# Review of a minibinder against the peroxide stress regulator

The target was the peroxide stress regulator from Campylobacterales.

Target sequence: MTNYTNLLKEYDLKVTPQRVAIVEELYKNGHMNIDDLYKKLLAKFPSISLATIYKNINAMVEKVFLSEVKIPETKSVYELVKAEHAHLACSCCGYIEDIMLDSSDIAEQVSKISSFKVNSTNIVISGICSKCSK

Starting binder sequence: PRAVTFRFRRGKRERRLRVIDDGDPSVELDGVPQPPLSDRNKAVARSLIRKSGGKKEQEPTARQQRAVQQLTIDAILLNQ

Here is the predicted structure of the unmutated complex.
Amino acid sequence: MTNYTNLLKEYDLKVTPQRVAIVEELYKNGHMNIDDLYKKLLAKFPSISLATIYKNINAMVEKVFLSEVKIPETKSVYELVKAEHAHLACSCCGYIEDIMLDSSDIAEQVSKISSFKVNSTNIVISGICSKCSK
Amino acid sequence: PRAVTFRFRRGKRERRLRVIDDGDPSVELDGVPQPPLSDRNKAVARSLIRKSGGKKEQEPTARQQRAVQQLTIDAILLNQ
Repeated sequence: MTNYTNLLKEYDLKVTPQRVAIVEELYKNGHMNIDDLYKKLLAKFPSISLATIYKNINAMVEKVFLSEVKIPETKSVYELVKAEHAHLACSCCGYIEDIMLDSSDIAEQVSKISSFKVNSTNIVISGICSKCSK
Repeated sequence: PRAVTFRFRRGKRERRLRVIDDGDPSVELDGVPQPPLSDRNKAVARSLIRKSGGKKEQEPTARQQRAVQQLTIDAILLNQ
């Protein structure tokens, strides 16, 4: 796990076996909610608590190592921070697909019609994936 | 070949990510060539070069920071 260890150090995150396992699962699976991550980590760390996982995830989000993806009416999922993208969420099965969308035009349009100072734009598009639409 | 170097800080360390597109995009981290990019990361690399406006070296803009982070994380994790 040297590569995950070096990555945690890069972000000034203390290296623990639980944190390494969290990063590995998120990197391999892309998006995970806390409950699914907990189930995966219980196999390796039978005594781990949900509270411990929340604490570690929150520390990683604070360091801008992870992003929280808020999906309406469902549990948030977490991902390693990556290039600006939108999320397509299947309302049928919960599948999440990442697409590269440039949101700079949207933020720019908002600044022209509102006094709001836009800090970020998060785009989630609900729909039905190809498997569910067959 | 088109190339741009992004300087950025991570903790106490300054990093240099060189993004290269000579027909098949690649990256170097602190002068060290990295493993081949995934198809997704090739698209990210091309977009970074296109949006750099011909500059050879820069700090990442706010729009570029997440893309630079993605390429850097994947380089660190895929290093072998």

All structures, and all verdicts on whether a mutation strengthened, weakened or preserved binding, were computed rather than measured.

## Helix 2 and the second strand

The mutant Q69V+I76V was a far poorer predicted binder than the starting design. In binder helix 2, Gln69 had hydrogen-bonded to target Tyr11 and the Val64 backbone, while Ile76 had rested against target Leu7 and Glu10. Valine shortened both side chains and removed the amide at 69, but the complex could not be modelled reliably and neither mutation could be blamed alone.

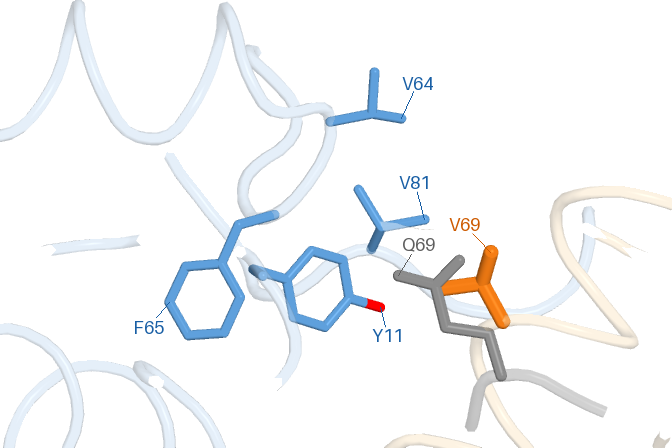
Q69V beside target Tyr11, Val64, Phe65 and Val81, with the old side chain gray, the new one orange and target residues blue. Dashes in these pictures mark polar contacts in a single prediction; some don't hold up in repeat predictions, and the text doesn't count them.

R66W was predicted to be harmful. Arg66, in binder helix 2, had lain along target Val81, Lys82 and Ala83, hydrogen-bonding to their backbone. A rigid indole may follow that loop less readily than a flexible arginine, although no dependable placement emerged to show this.

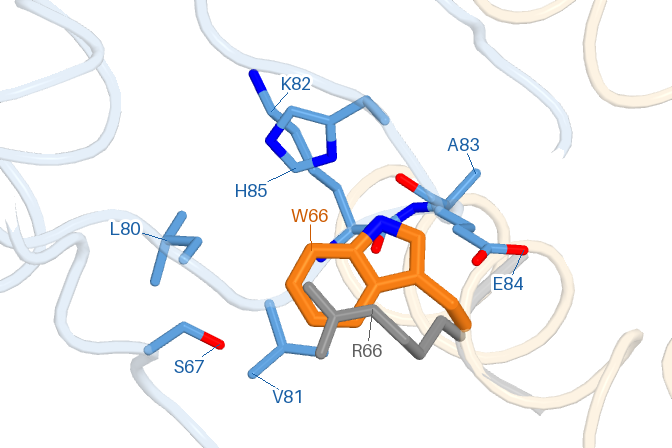
R66W laid onto the earlier design's pose, near target Val81, Lys82 and Ala83.

Predicted binding was also reduced by R13N+R66D+N79L. Besides replacing Arg66, it removed the charge with which Arg13, on binder strand 2, had paired with target Glu10, and altered binder loop residue Asn79, whose backbone had bonded to target Asn3. The binder's position became uncertain, and the effects could not be separated.

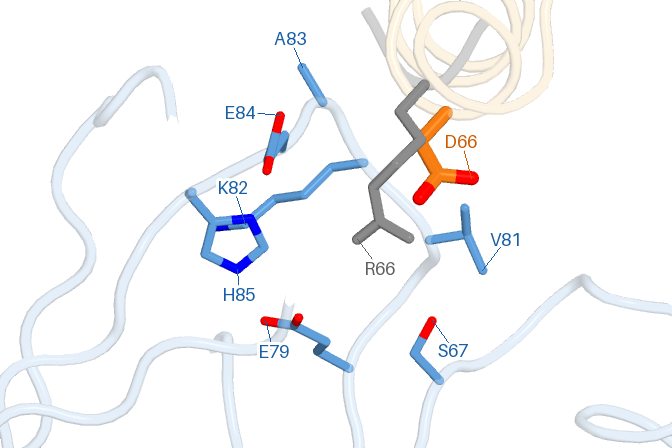
R66D with target Glu79, Val81, Lys82 and Ala83.

A62E left predicted binding essentially unchanged. Ala62, in binder helix 2, had made no consistent contact, and glutamate only grazed target Asn119, suggesting a peripheral position. The starting design was retained.

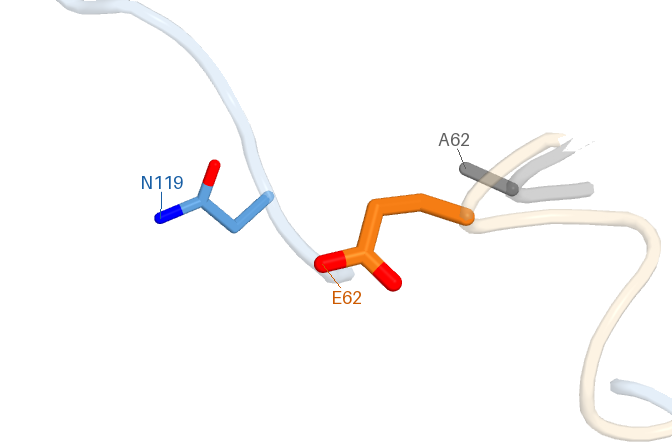
A62E beside target Asn119.

With R15K+Q69V+Q70H, the modelled interface improved, and all three mutations were carried forward. Lys15, on binder strand 2, kept arginine's salt bridge to target Glu10. Binder Val69 gave up glutamine's hydrogen bonds but still touched target Val81. Binder His70 preserved the contact with target Lys82 and the hydrogen bond to the Ala83 backbone, and added packing against Ala83. The ring may fit this loop more snugly, but its contribution was not isolated.

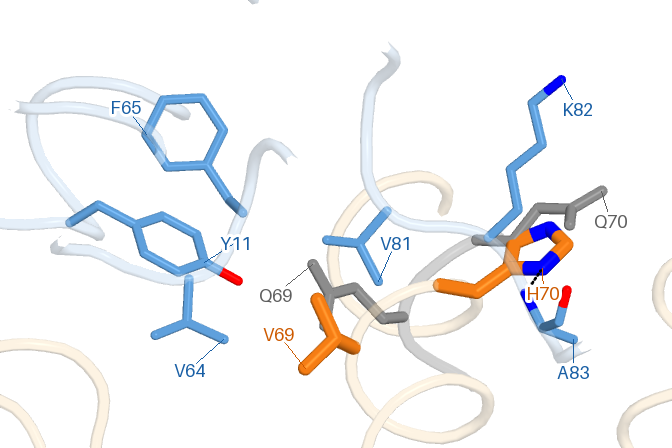
Q69V+Q70H with target Tyr11, Val64, Val81, Lys82 and Ala83.

## The target's N-terminal helix and the loop around Lys82

R10A gave a better predicted binder and became the best design so far. This position on binder strand 1 touched target Tyr11 with either side chain, so arginine's length and charge appeared dispensable. Elsewhere, binder Lys15 gained packing against target Glu10, and binder Gln80 formed a hydrogen bond to the target Met1 backbone. The smaller residue may have let the binder settle more closely.

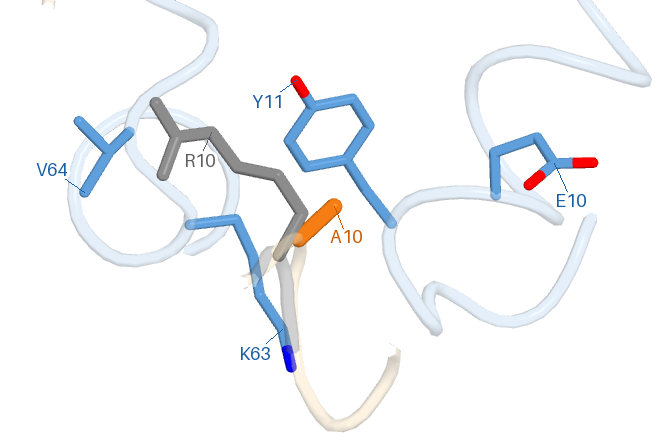
R10A near target Glu10, Tyr11, Lys63 and Val64.

A10F+R66E+H70Y was computed to be strongly unfavorable. Binder Phe10 reached target Leu7 and Glu10 as well as Tyr11, but helix 2 lost polar contacts. Arg66 had by now formed a salt bridge with target Glu79, and glutamate forfeited both this and the bond to the Lys82 backbone. Binder Tyr70 lacked histidine's bond to target Ala83. These losses plausibly outweighed the gains, which included a salt bridge from binder Lys12 to target Asp12.

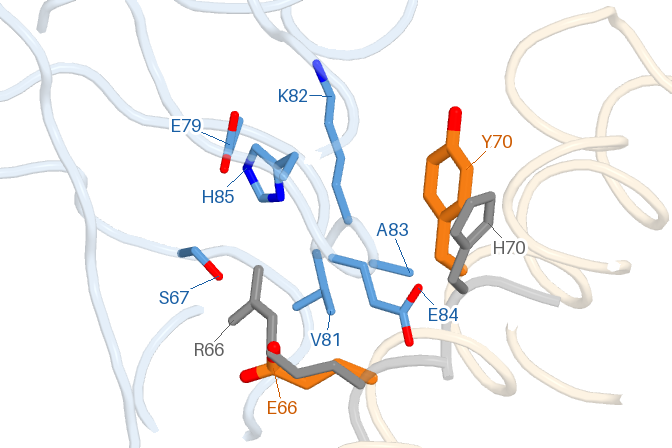
R66E+H70Y with target Glu79, Val81, Lys82 and Ala83.

The modelled interface deteriorated sharply with I76Y. Binder Ile76 had nestled against target Asn6, Leu7 and Glu10; tyrosine gained a hydrogen bond to Glu10 but lost Asn6. Binder Leu77 also lost its contact with target Thr2 and its backbone bond to Asn3, and binder Gln80 lost its bond to target Met1. The bulky ring probably displaced the binder's end from the target's N-terminus.

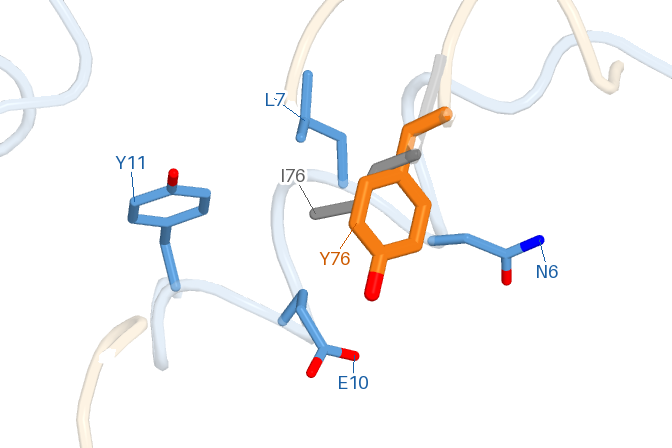
I76Y with target Asn6, Leu7, Glu10 and Tyr11.

I73A greatly reduced predicted binding. Ile73, in binder helix 2, had filled a hydrophobic patch formed by target Leu7, Phe65 and Val81. Alanine's methyl group was presumably too small to span these residues, and no convincing bound arrangement was found.

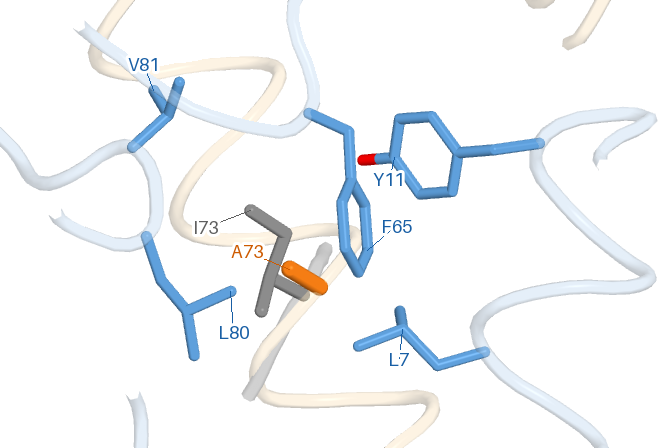
I73A facing target Leu7, Phe65 and Val81.

A67L+H70W was predicted to be very harmful. Binder Ala67 and His70, about a helical turn apart, had both sat against target Ala83. Enlarging both may have crowded that loop, but the model was too uncertain to reveal new contacts.

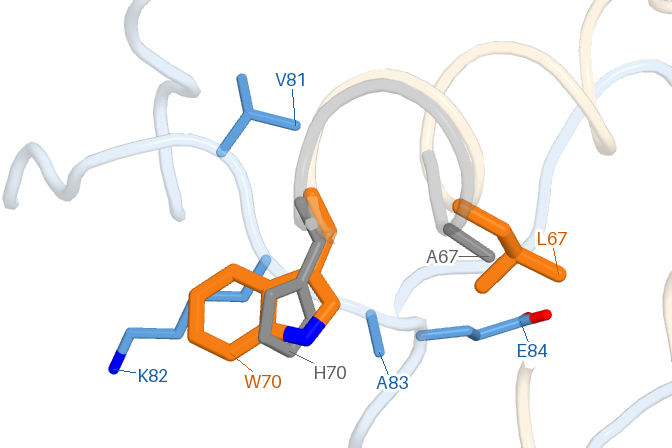
A67L+H70W near target Val81, Lys82, Ala83 and Glu84.

## Charged positions and the two ends of helix 2

K15R+E59T+R63Q made a much poorer predicted binder. Binder Arg15 kept the salt bridge to target Glu10 without lysine's additional packing, and binder loop position 59 had no lasting contact before or after. In helix 2, Gln63 lost the salt bridge that arginine had made with target Glu84, and the bond from binder Gln80 to target Met1 also disappeared. Any of these losses could have contributed.

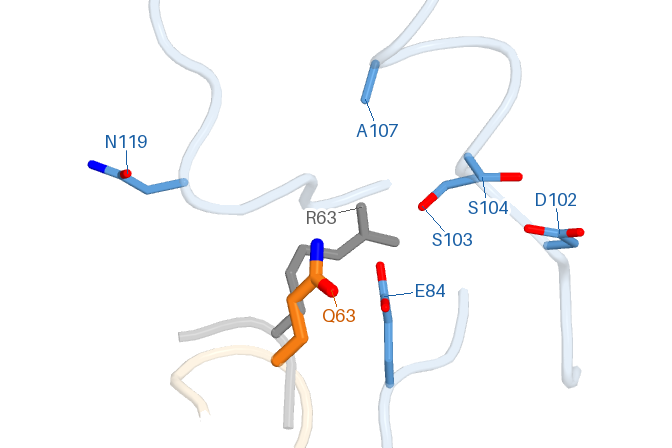
R63Q near target Glu84, Asp102 and Ser104.

R13D was predicted to be harmless, but was not kept. Binder Arg13 had leaned on target Glu10, whereas aspartate made no persistent contact. That arginine apparently contributed little, since even reversing its charge was tolerated.

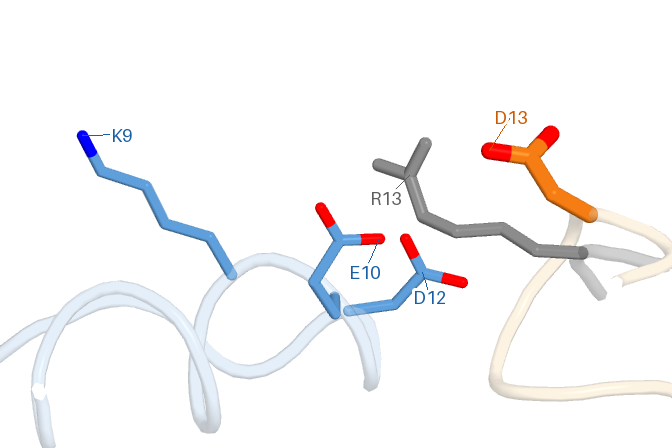
R13D with target Lys9, Glu10 and Asp12.

R40E+I76L was computed to be favorable, and both mutations entered the best design so far. Arg40, in binder helix 1, had placed a positive charge near target Lys82. Glutamate only brushed Lys82 and Met100, so any benefit probably came from relieving repulsion. Binder Leu76 retained packing with target Leu7 and Glu10, reached Tyr11, and replaced packing against Asn6 with a hydrogen bond from its own backbone. Either mutation, or both, could explain the gain.

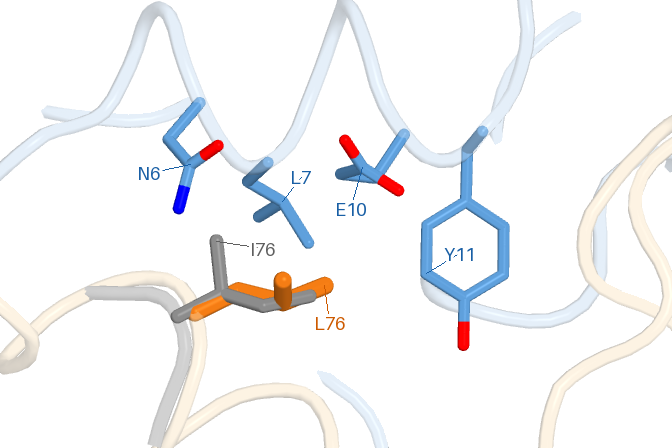
I76L with target Asn6, Leu7, Glu10 and Tyr11.

Predicted binding stayed about the same with R63L, which was not adopted. In this model, binder Arg63 only skimmed target Ala107, Val118 and Asn119. Leucine packed against the first two, but the added hydrophobic contact brought no evident benefit.

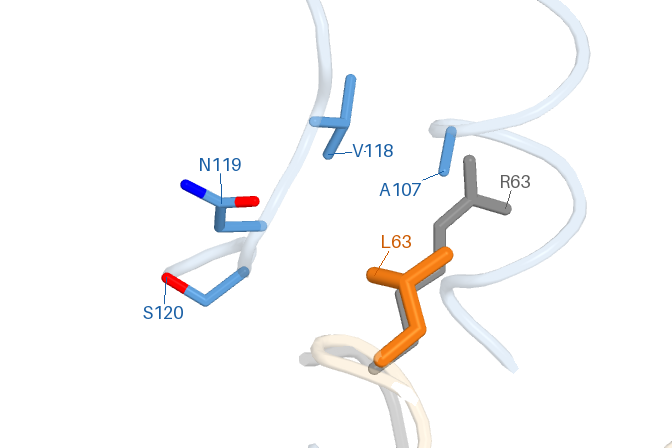
R63L beside target Ala107, Val118 and Asn119.

## The binder hairpin beside target Glu10 and Asp12

K12Y was computed to be neutral, and lysine was retained. This binder loop residue bonded to target Asp12 through its own backbone, an interaction that tyrosine preserved. The ring added packing against Asp12 while binder Arg13 lost its contact with target Glu10, perhaps an even trade.

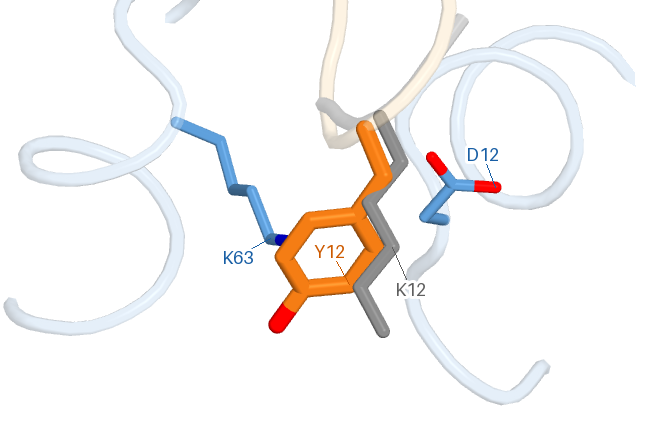
K12Y with target Asp12 and Lys63.

R13Y improved predicted binding and was carried forward. Binder Arg13 had touched target Glu10 and, at this stage, formed a salt bridge with Asp12. Tyrosine lay against both residues, suggesting that a broad ring served this surface better than a flexible charge pair.

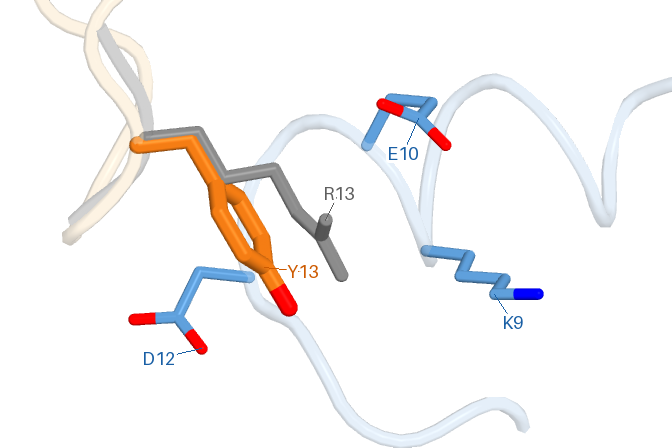
R13Y beside target Lys9, Glu10 and Asp12.

Under K15F, the modelled interface deteriorated severely. Binder Lys15 had both packed against target Glu10 and paired with its charge. Phenylalanine cannot form that salt bridge, a likely cause, although the mutant could not be positioned with confidence.

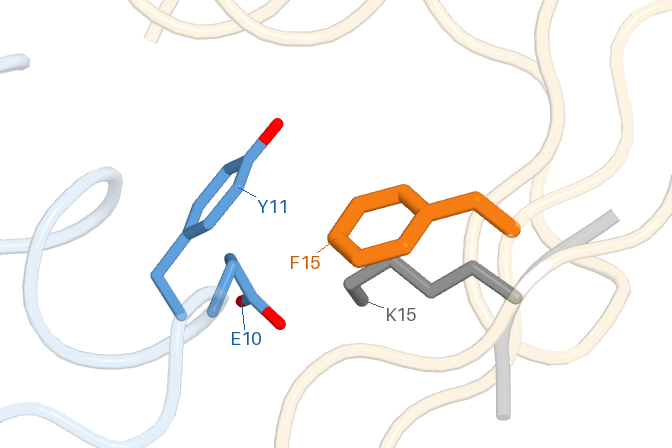
K15F near target Glu10 and Tyr11.

## The whole interface

The best design overall carried R10A+R13Y+R15K+R40E+Q69V+Q70H+I76L. It was a far better predicted binder than the start, with a confidently modelled interface.

Final binder sequence: PRAVTFRFRAGKYEKRLRVIDDGDPSVELDGVPQPPLSDENKAVARSLIRKSGGKKEQEPTARQQRAVVHLTIDALLLNQ

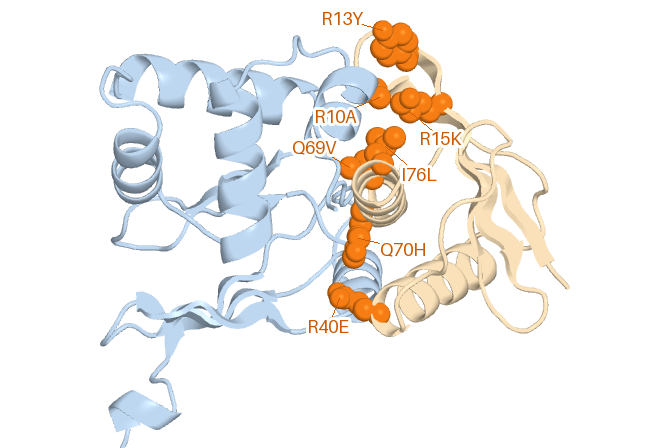
The final complex, with the target pale blue, the binder pale orange and side chains that differ from the start as orange spheres.

The predictions favored an aliphatic face on binder helix 2: Ile73 against target Leu7, Phe65 and Val81, flanked by Val69, with Leu76 and Leu77 along the target's N-terminal helix. Polar anchors surrounded it, namely binder Arg66 at target Glu79 and the Lys82 backbone, binder His70 at the target Ala83 backbone, and a positive residue at binder position 15 opposite target Glu10.

In the binder, alanine at 10 and tyrosine at 13 were each favored on their own, whereas Lys15, Glu40, Val69, His70 and Leu76 were favored only in combinations. Positions 12, 62 and 63 tolerated the single mutations tried. The predictions argued against shrinking Ile73 or placing aromatic rings at 15, 66 or 76 and, less directly, against an acid at 66, extra bulk at 67 or rings larger than histidine at 70.